# Tuning a minibinder against a Paracoccus nucleoside diphosphate kinase regulator

Target, the nucleoside diphosphate kinase regulator from Paracoccus: MSKHMTNSRNRPGRQPKIILDQATVHRIESLGQRLYQSNPTLADRLFGELGRARLVSRDKLPANVVSLGRRVTYRDEATGEEKVVVLTSPEDADISQQRISVLTPIGVALLGLSEGAQFGWNDRTGATRSLTVLRVEAAEAVVI

Starting binder, a 63-residue miniprotein: SFSFLSKAEREELRRILGPDFDKELDKFEKRLEEKFGKGATKEEYFKAFEKFLKAFLEIYLGR

The two are predicted to dock like this:
């Protein structure tokens, strides 16, 4: 049975706390300051997750947790498609190179999830969207 | 930069899709130029652009 069986038409149920190190949280908070003005719904999701995150020191951030600069394989549960992306700051985003800004719906959904975790949300139409993290690769820079 | 979009078309798309679109489009065109050099046709450009636009909508707008 899926641990994310939904009980609400308006939004997914509460999900496990994400895991982040303090420096990454501070960086994302700084990057996301303008998000409140341009996309307040996404900002609410992002800062809500950051505010409830399990914080660890940088040297204790597990290697299997999604964070900035890490390569993530995930499954989009709406389509069944598997995708491989690197999570980045907005300035380093590049769709053609599968680099996705953390300040996007997909980026916010991935941030801080461990391998095997699922994150769900309702899109603008009210449809339930979710993704599952299949693999996280260590925080080495991806060479183009 | 390499582009088959006119300045007017680009401005209209930026108005509709926002400034993040402009930044991603710059990156897309840079990568397309790297892939094809100076030999990309208009058809090749717009085929790639269609894929890029679909991904942008999915990633940035949840579509």
């Amino acid at each position: 049975m899926s641990k994310h069986m939904t009980n609400s038409r308006n939004r997914p149920g509460r999900q496990p706390k994400i895991i982040l190190d303090q420096a990454t949280v501070h960086r994302i908070e700084s990057l996301g300051q303008r998000l409140y003005q341009s996309n307040p719904t996404l900002a609410d999701r992002l800062f809500g997750e950051l505010g409830r995150a399990r914080l660890v020191s940088r040297d204790k951030l597990p290697a299997n947790v999604v964070s900035l600069g890490r390569r993530v394989t995930y499954r989009d549960e709406a389509t069944g498609e598997e995708k491989v992306v690197v999570l980045t700051s907005p300035e380093d985003a590049d769709i053609s190179q599968q680099r996705i800004s953390v300040l996007t719906p997909i980026g916010v959904a991935l941030l801080g999830l461990s391998e095997g975790a699922q994150f769900g949300w309702n899109d603008r139409t009210g449809a339930t969207r979710s993704l599952t993290v299949l693999r996280v690769e260590a925080a080495e820079a991806v060479v183009i | 930069s390499f582009s088959f979009l006119s300045k007017a078309e680009r401005e209209e798309l930026r108005r509709i899709l926002g400034p993040d679109f402009d930044k991603e489009l710059d990156k897309f065109e840079k990568r397309l130029e790297e892939k094809f050099g100076k030999g990309a046709t208009k058809e090749e450009y717009f085929k790639a652009f269609e894929k890029f636009l679909k991904a942008f909508l999915e990633i940035y707008l949840g579509r």

The site centered on the target loop from A93 to Q97, which offered an acidic D94 beside a hydrophobic I95. Target I100, T104 and I106 lay nearby, with K83, R124 and R129 adding positive charge. The binder met this surface with its second and third helices.

The structures and binding effects described here were all computed, and none was measured. Each candidate was built from and compared with the reference, the best design up to that point.

## 1. A8->E and F36->Y

Binder A8, in the first helix, and F36, in the second, had no lasting contact with the target. Predicted binding was unchanged, and the starting design remained the reference. Neither new side chain engaged the target, which probably explains why the added charge and hydroxyl mattered so little.

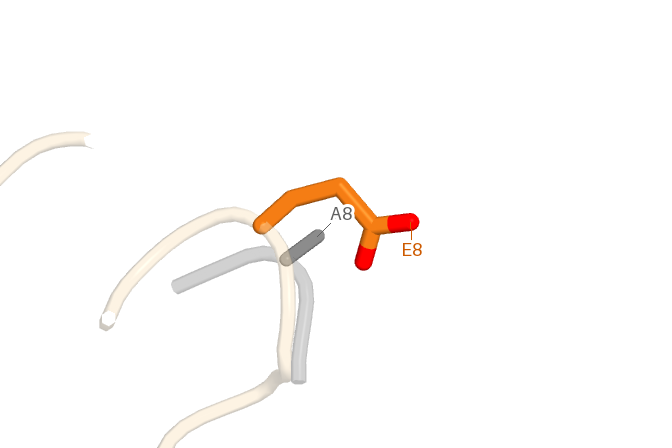
A8->E, with no target residue near enough to draw; close-ups show the old side chain in gray, the new in orange and target residues in blue. Here and below, any dashes link polar atoms that lie close in one sampled model; the discussion ignores those that don't recur across predictions.

## 2. A55->D

Binder A55, in the third helix, grazed target I95. The substitution was predicted to be advantageous, and this candidate became the reference.

The aspartate touched I95 just as lightly and formed no salt bridge. Elsewhere, binder R63 no longer sat close to target R124. Relief of that repulsion may have helped, though the local contacts offered no clear explanation.

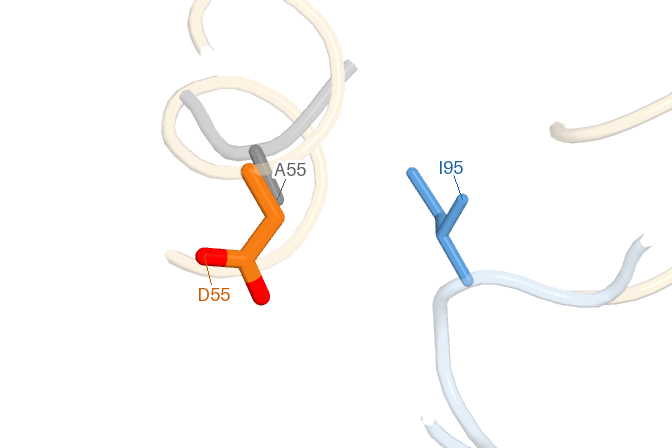
A55->D beside target I95.

## 3. R31->H and Y60->H

Binder R31, in the second helix, formed a salt bridge with target D94 and rested against Q97. Y60, in the third, leaned on target T104. Predicted affinity was far lower, and the pair was discarded.

The histidines kept the contacts with Q97 and T104, but the salt bridge disappeared and the binder shifted on the target. Shorter and mostly neutral, histidine is a poor stand-in for arginine opposite a carboxylate. That was a plausible cause, but Y60->H could have contributed too.

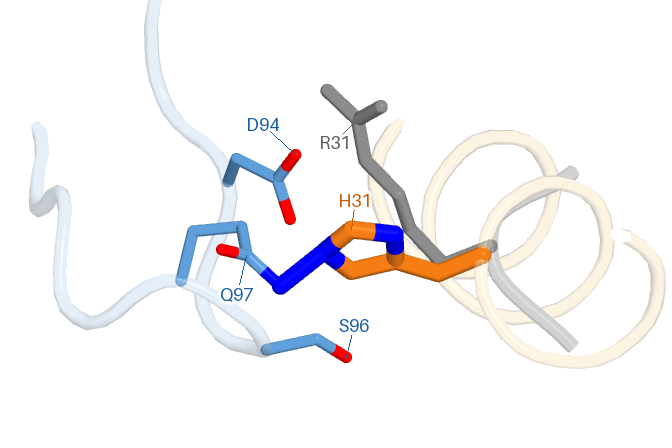
R31->H with target D94, S96 and Q97.

## 4. F2->V and R63->E

Binder F2, in the N-terminal loop, did not engage the target, while the C-terminal R63 brushed target R129. This candidate was expected to be a stronger binder and became the reference, carrying both substitutions forward along with D55.

Neither V2 nor E63 held a contact. Removing a positive charge near target R124 and R129 may have eased repulsion, although that effect could not be separated from F2->V.

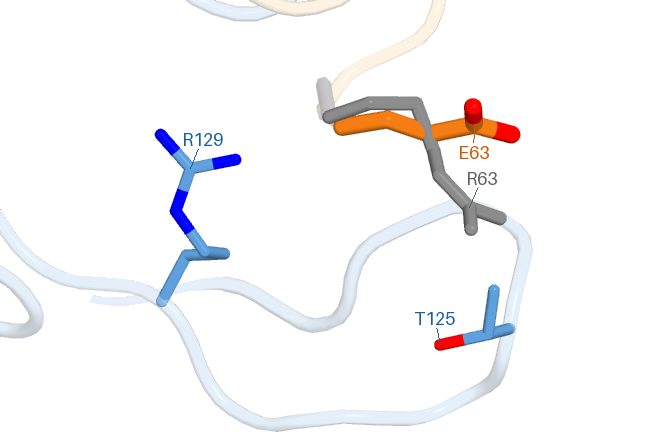
R63->E near target T125 and R129.

## 5. I16->E and F36->L

Neither binder I16, in the first helix, nor F36 was part of the interface. The pair was predicted to be tolerated, without displacing the reference. E16 and L36 also stayed clear of the target, so their chemistry probably had little bearing on it.

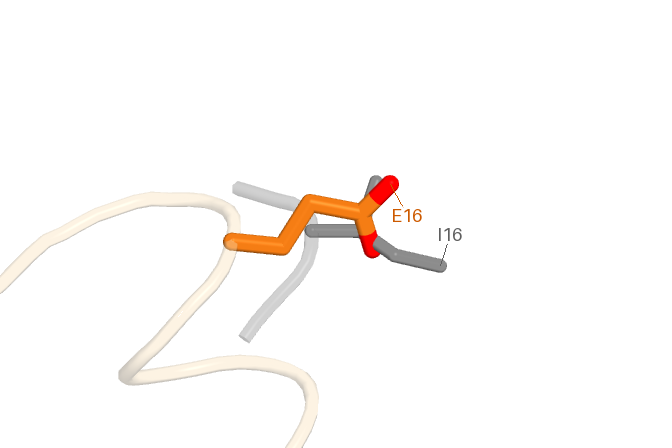
I16->E, with no target residue within drawing range.

## 6. E24->R

Binder E24, in the second helix, lay against target I95 and hydrogen-bonded to its backbone, despite sitting near the similarly charged D94. Reversing the charge was predicted to be severely damaging, and E24 was retained.

No reliable bound arrangement emerged, so the arginine's contacts could not be read. Pairing it with D94 might look attractive, but glutamate can accept a hydrogen bond from a backbone NH and the arginine side chain cannot. Losing that anchor was a likely cause.

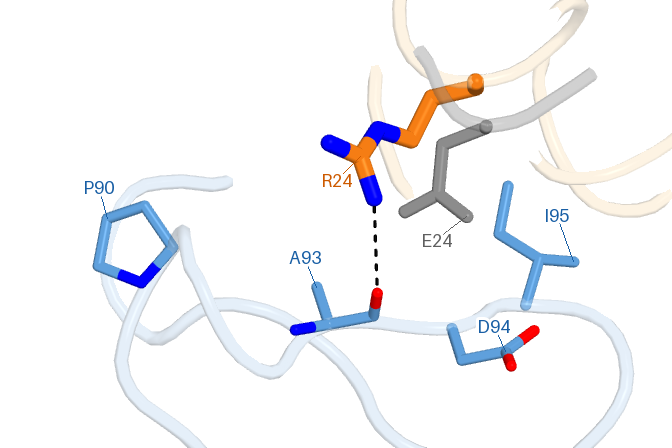
E24->R with target P90, A93, D94 and I95.

## 7. G39->N and A40->V

Binder G39 and A40 lay outside the interface, in the loop between the second and third helices. Predicted binding stayed about level, and the reference stood.

Neither replacement engaged the target. Binder R31 gained contact with target S96, and D55 and Y60 settled against I95, apparently to little effect.

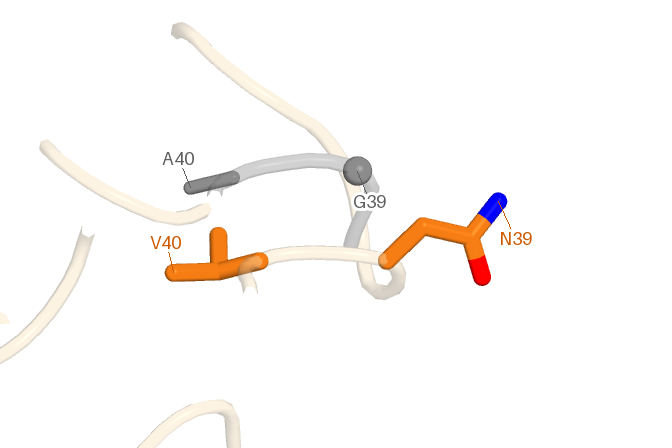
G39->N and A40->V, too far from the target for any of its residues to appear.

## 8. F4->Y and A40->V

Binder F4, in the N-terminal loop, lacked a persistent target contact, as did A40. The substitutions were predicted to be neutral and were not kept.

Y4 and V40 stayed off the target. Binder D55 and Y60 again rested on target I95, suggesting that these contacts came and went with small adjustments of the model.

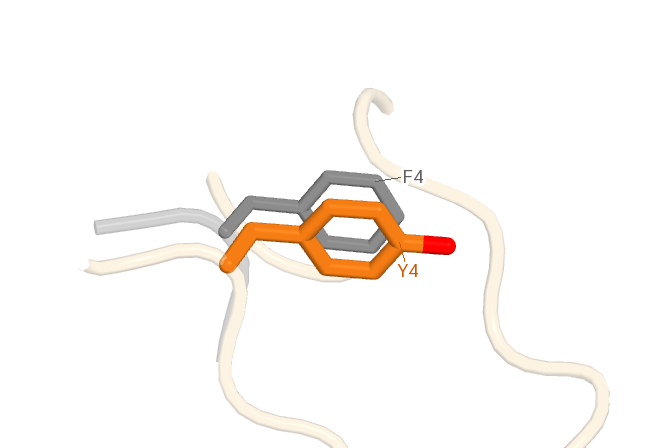
F4->Y, with no target residue close enough to show.

## 9. E24->G

This candidate removed the side chain of binder E24, which hydrogen-bonded to the backbone of target I95, lay against that residue and sat near D94. It was predicted to destabilize the complex greatly and was rejected.

Glycine held no target contact, and the contacts of binder D55 and Y60 with I95 did not compensate. Both glycine and arginine removed the like-charge pairing with D94, so the glutamate's hydrogen bond and fit apparently outweighed that repulsion. Glycine may also have loosened the helix.

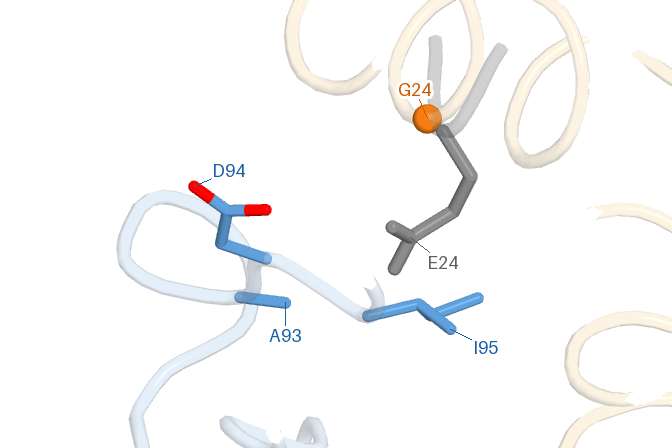
E24->G beside target A93, D94 and I95.

## 10. D22->I

Binder D22 belonged to the second helix but did not engage the target. Predicted affinity hardly moved, leaving the reference in place. Isoleucine found no partner either, and the renewed contacts of binder D55 and Y60 with target I95 brought no evident benefit.

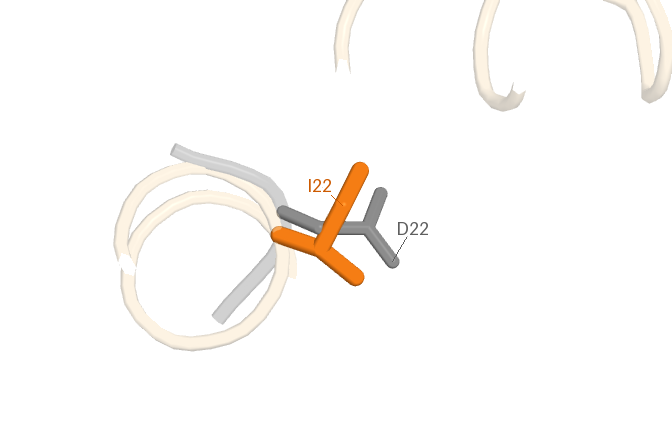
D22->I, with no target residue nearby to draw.

## 11. F36->L

Binder F36, outside the interface, was now replaced on its own. The substitution was predicted to be tolerated but offered no gain and was dropped.

Leucine made no lasting contact, while binder K23 drew near the similarly charged target R34 at no apparent cost. Position 36 seemed not to need an aromatic ring.

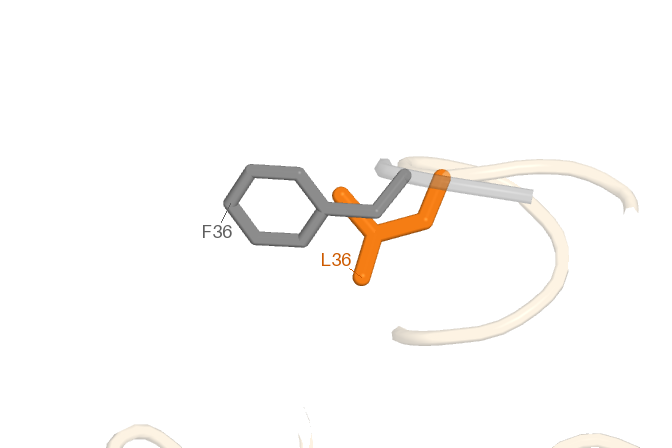
F36->L, with the target outside drawing range.

## 12. L13->Y

Binder L13, in the first helix, had no regular partner on the target. Predicted binding was essentially unchanged, so the reference was kept. The larger tyrosine gained no contact, probably because this helix lay away from the binding face.

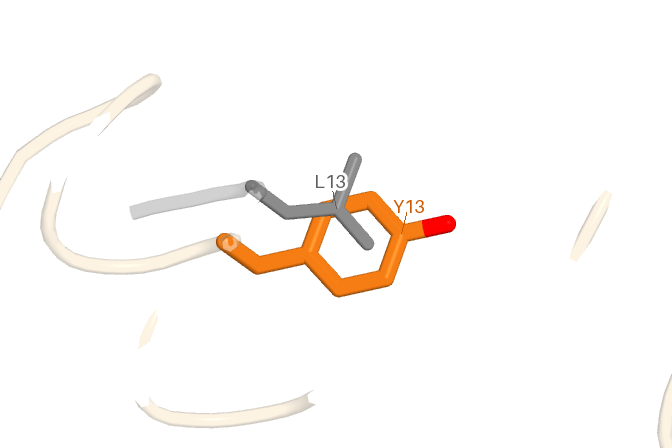
L13->Y, with no target residue near enough to appear.

## 13. E63->D

Binder E63 ended the chain without holding on to any target residue. Shortening it was predicted to make little difference, and E63 stayed. Aspartate only skimmed target R124, suggesting that the exact reach of the acid was unimportant.

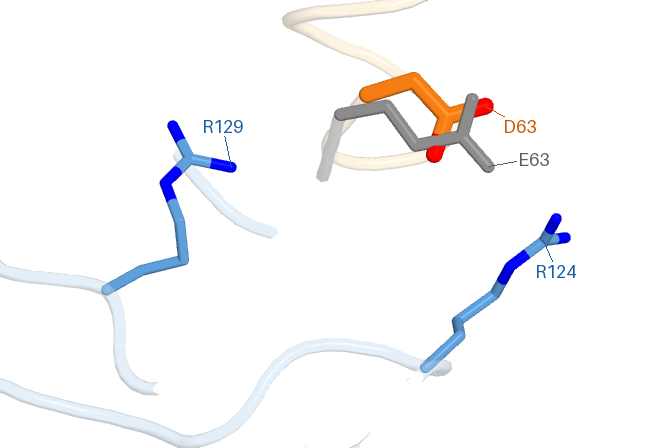
E63->D near target R124 and R129.

## 14. I59->L

Binder I59, in the third helix, nestled against target I95, I100 and T104. The leucine version was expected to be a much weaker binder and was set aside.

Leucine still met I95 and I100 but traded T104 for I106, while binder D55 and Y60 rested on I95. The two side chains are isomers, with isoleucine branching closer to the backbone. This patch therefore seemed to require a particular shape as well as hydrophobicity.

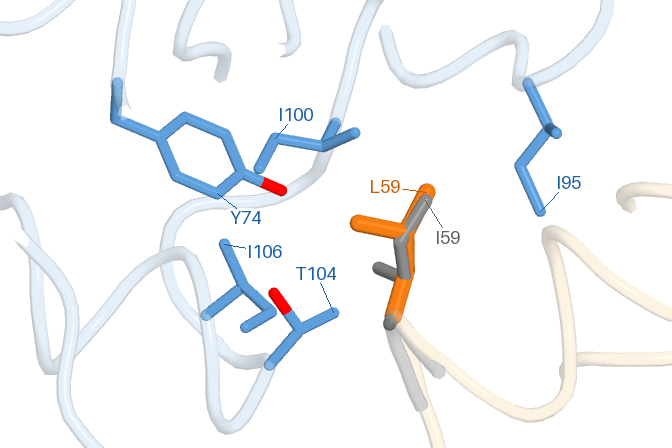
I59->L among target Y74, I95, I100, T104 and I106.

## 15. K7->E and D22->I

Binder K7, in the first helix, and D22 were both clear of the target. Predicted affinity was about the same, and neither substitution was adopted. The replacements likewise found no partners, which probably left the interface indifferent to their charge. Binder D55 and Y60 once more met target I95.

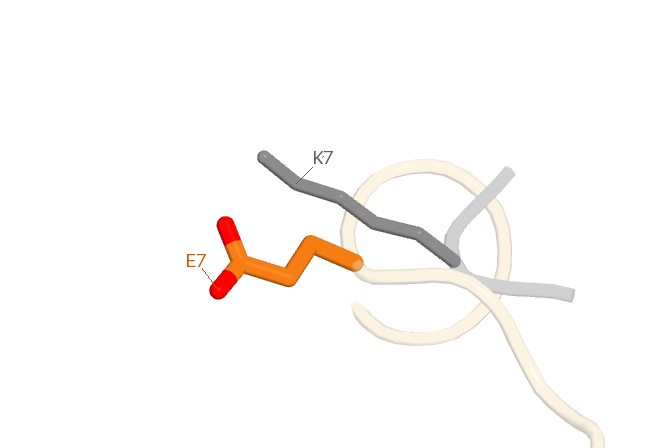
K7->E, with no target residue close enough to draw.

## 16. E63->A

Binder E63, which had no persistent target contact, lost its acidic side chain in this candidate. The substitution was predicted to be tolerated, and the reference did not change.

Alanine lightly touched target R129. Since glutamate, aspartate and alanine fared alike, any benefit of R63->E probably came from removing the arginine rather than adding an acid.

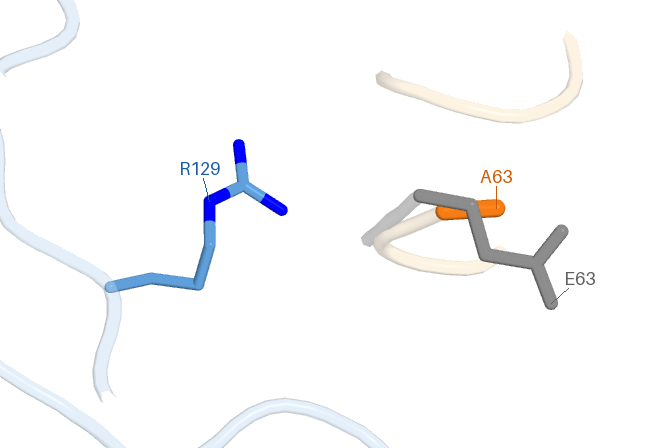
E63->A beside target R129.

## 17. F28->T and R31->Y

In the second helix, binder F28 grazed target S96, while R31 paired with D94 and lay against Q97. Predicted binding was reduced, and the candidate was not kept.

T28 still grazed S96. Y31 rested on S96 but lost both D94 and Q97, while binder D55 settled on target I95. As in candidate 3, losing the salt bridge accompanied a poorer result. Threonine's smaller size and weaker helix preference could also have played a part.

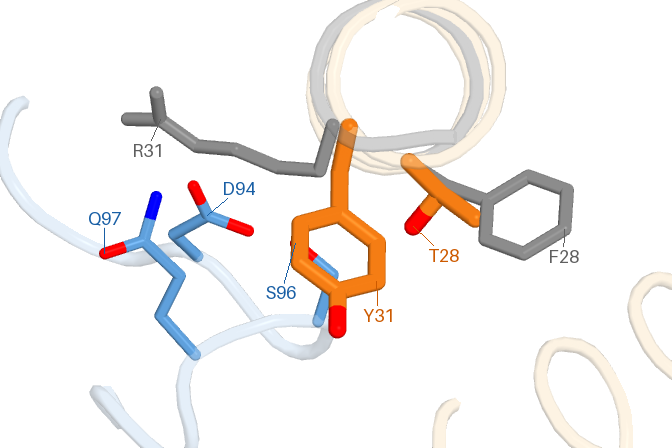
R31->Y and F28->T with target D94, S96 and Q97.

## 18. F28->Y and K54->E

Binder F28 just reached target S96, and K54, in the third helix, had no lasting target contact. Together the substitutions were predicted to be strongly damaging, so the reference stood.

Y28 pressed more fully against S96, E54 stayed off the target and binder D55 rested on target I95. These contacts did not explain the loss, and neither substitution was tested alone.

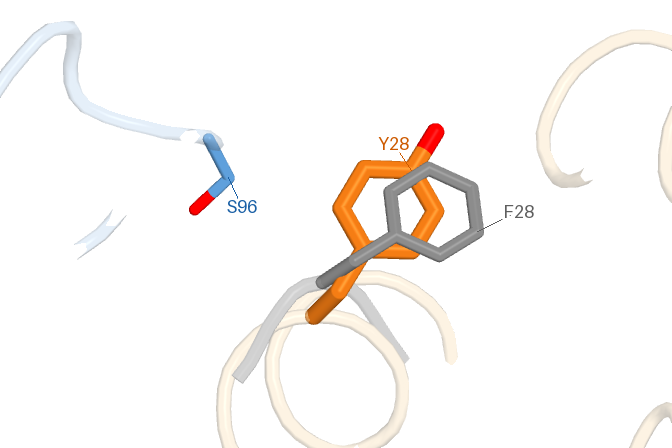
F28->Y beside target S96.

## The resulting design

The best design overall was candidate 4, which carried F2->V, A55->D and R63->E. Its interface was modelled with confidence, and its predicted affinity was higher than that of the starting binder.

Final binder: SVSFLSKAEREELRRILGPDFDKELDKFEKRLEEKFGKGATKEEYFKAFEKFLKDFLEIYLGE

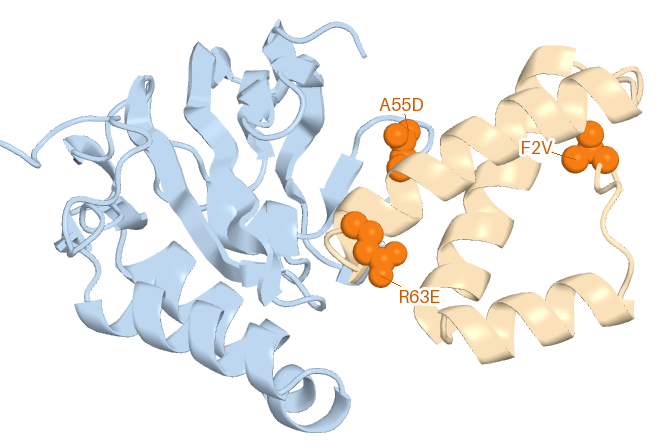
The whole final complex, with the target in pale blue, the binder in pale orange and side chains that differ from the start as orange spheres.

## What this target wants

The predictions favored a binder that gripped the target loop around D94 and I95 with both polar and hydrophobic groups. In the second helix, that meant glutamate at 24 to hydrogen-bond with the I95 backbone, and K27 to bond with the backbones of target E91 and A93. Arginine at 31 for the D94 salt bridge also appeared favored, although it was never replaced alone.

In the third helix, the predictions favored isoleucine at 59, fitted against target I95, I100 and T104, and aspartate over alanine at 55. Binder F52 and F56 covered I95, Y60 met T104 and E58 paired with target K83. At the tail, binder L61 lay against target R124 and the G62 backbone hydrogen-bonded to R129. These supporting contacts were not tested individually.

The predictions argued against replacing E24, giving up the R31 salt bridge, swapping I59 even for leucine, or combining F28->Y with K54->E. More tentatively, they favored an acidic or small neutral residue over arginine at 63. Most substitutions away from the interface left predicted binding unchanged.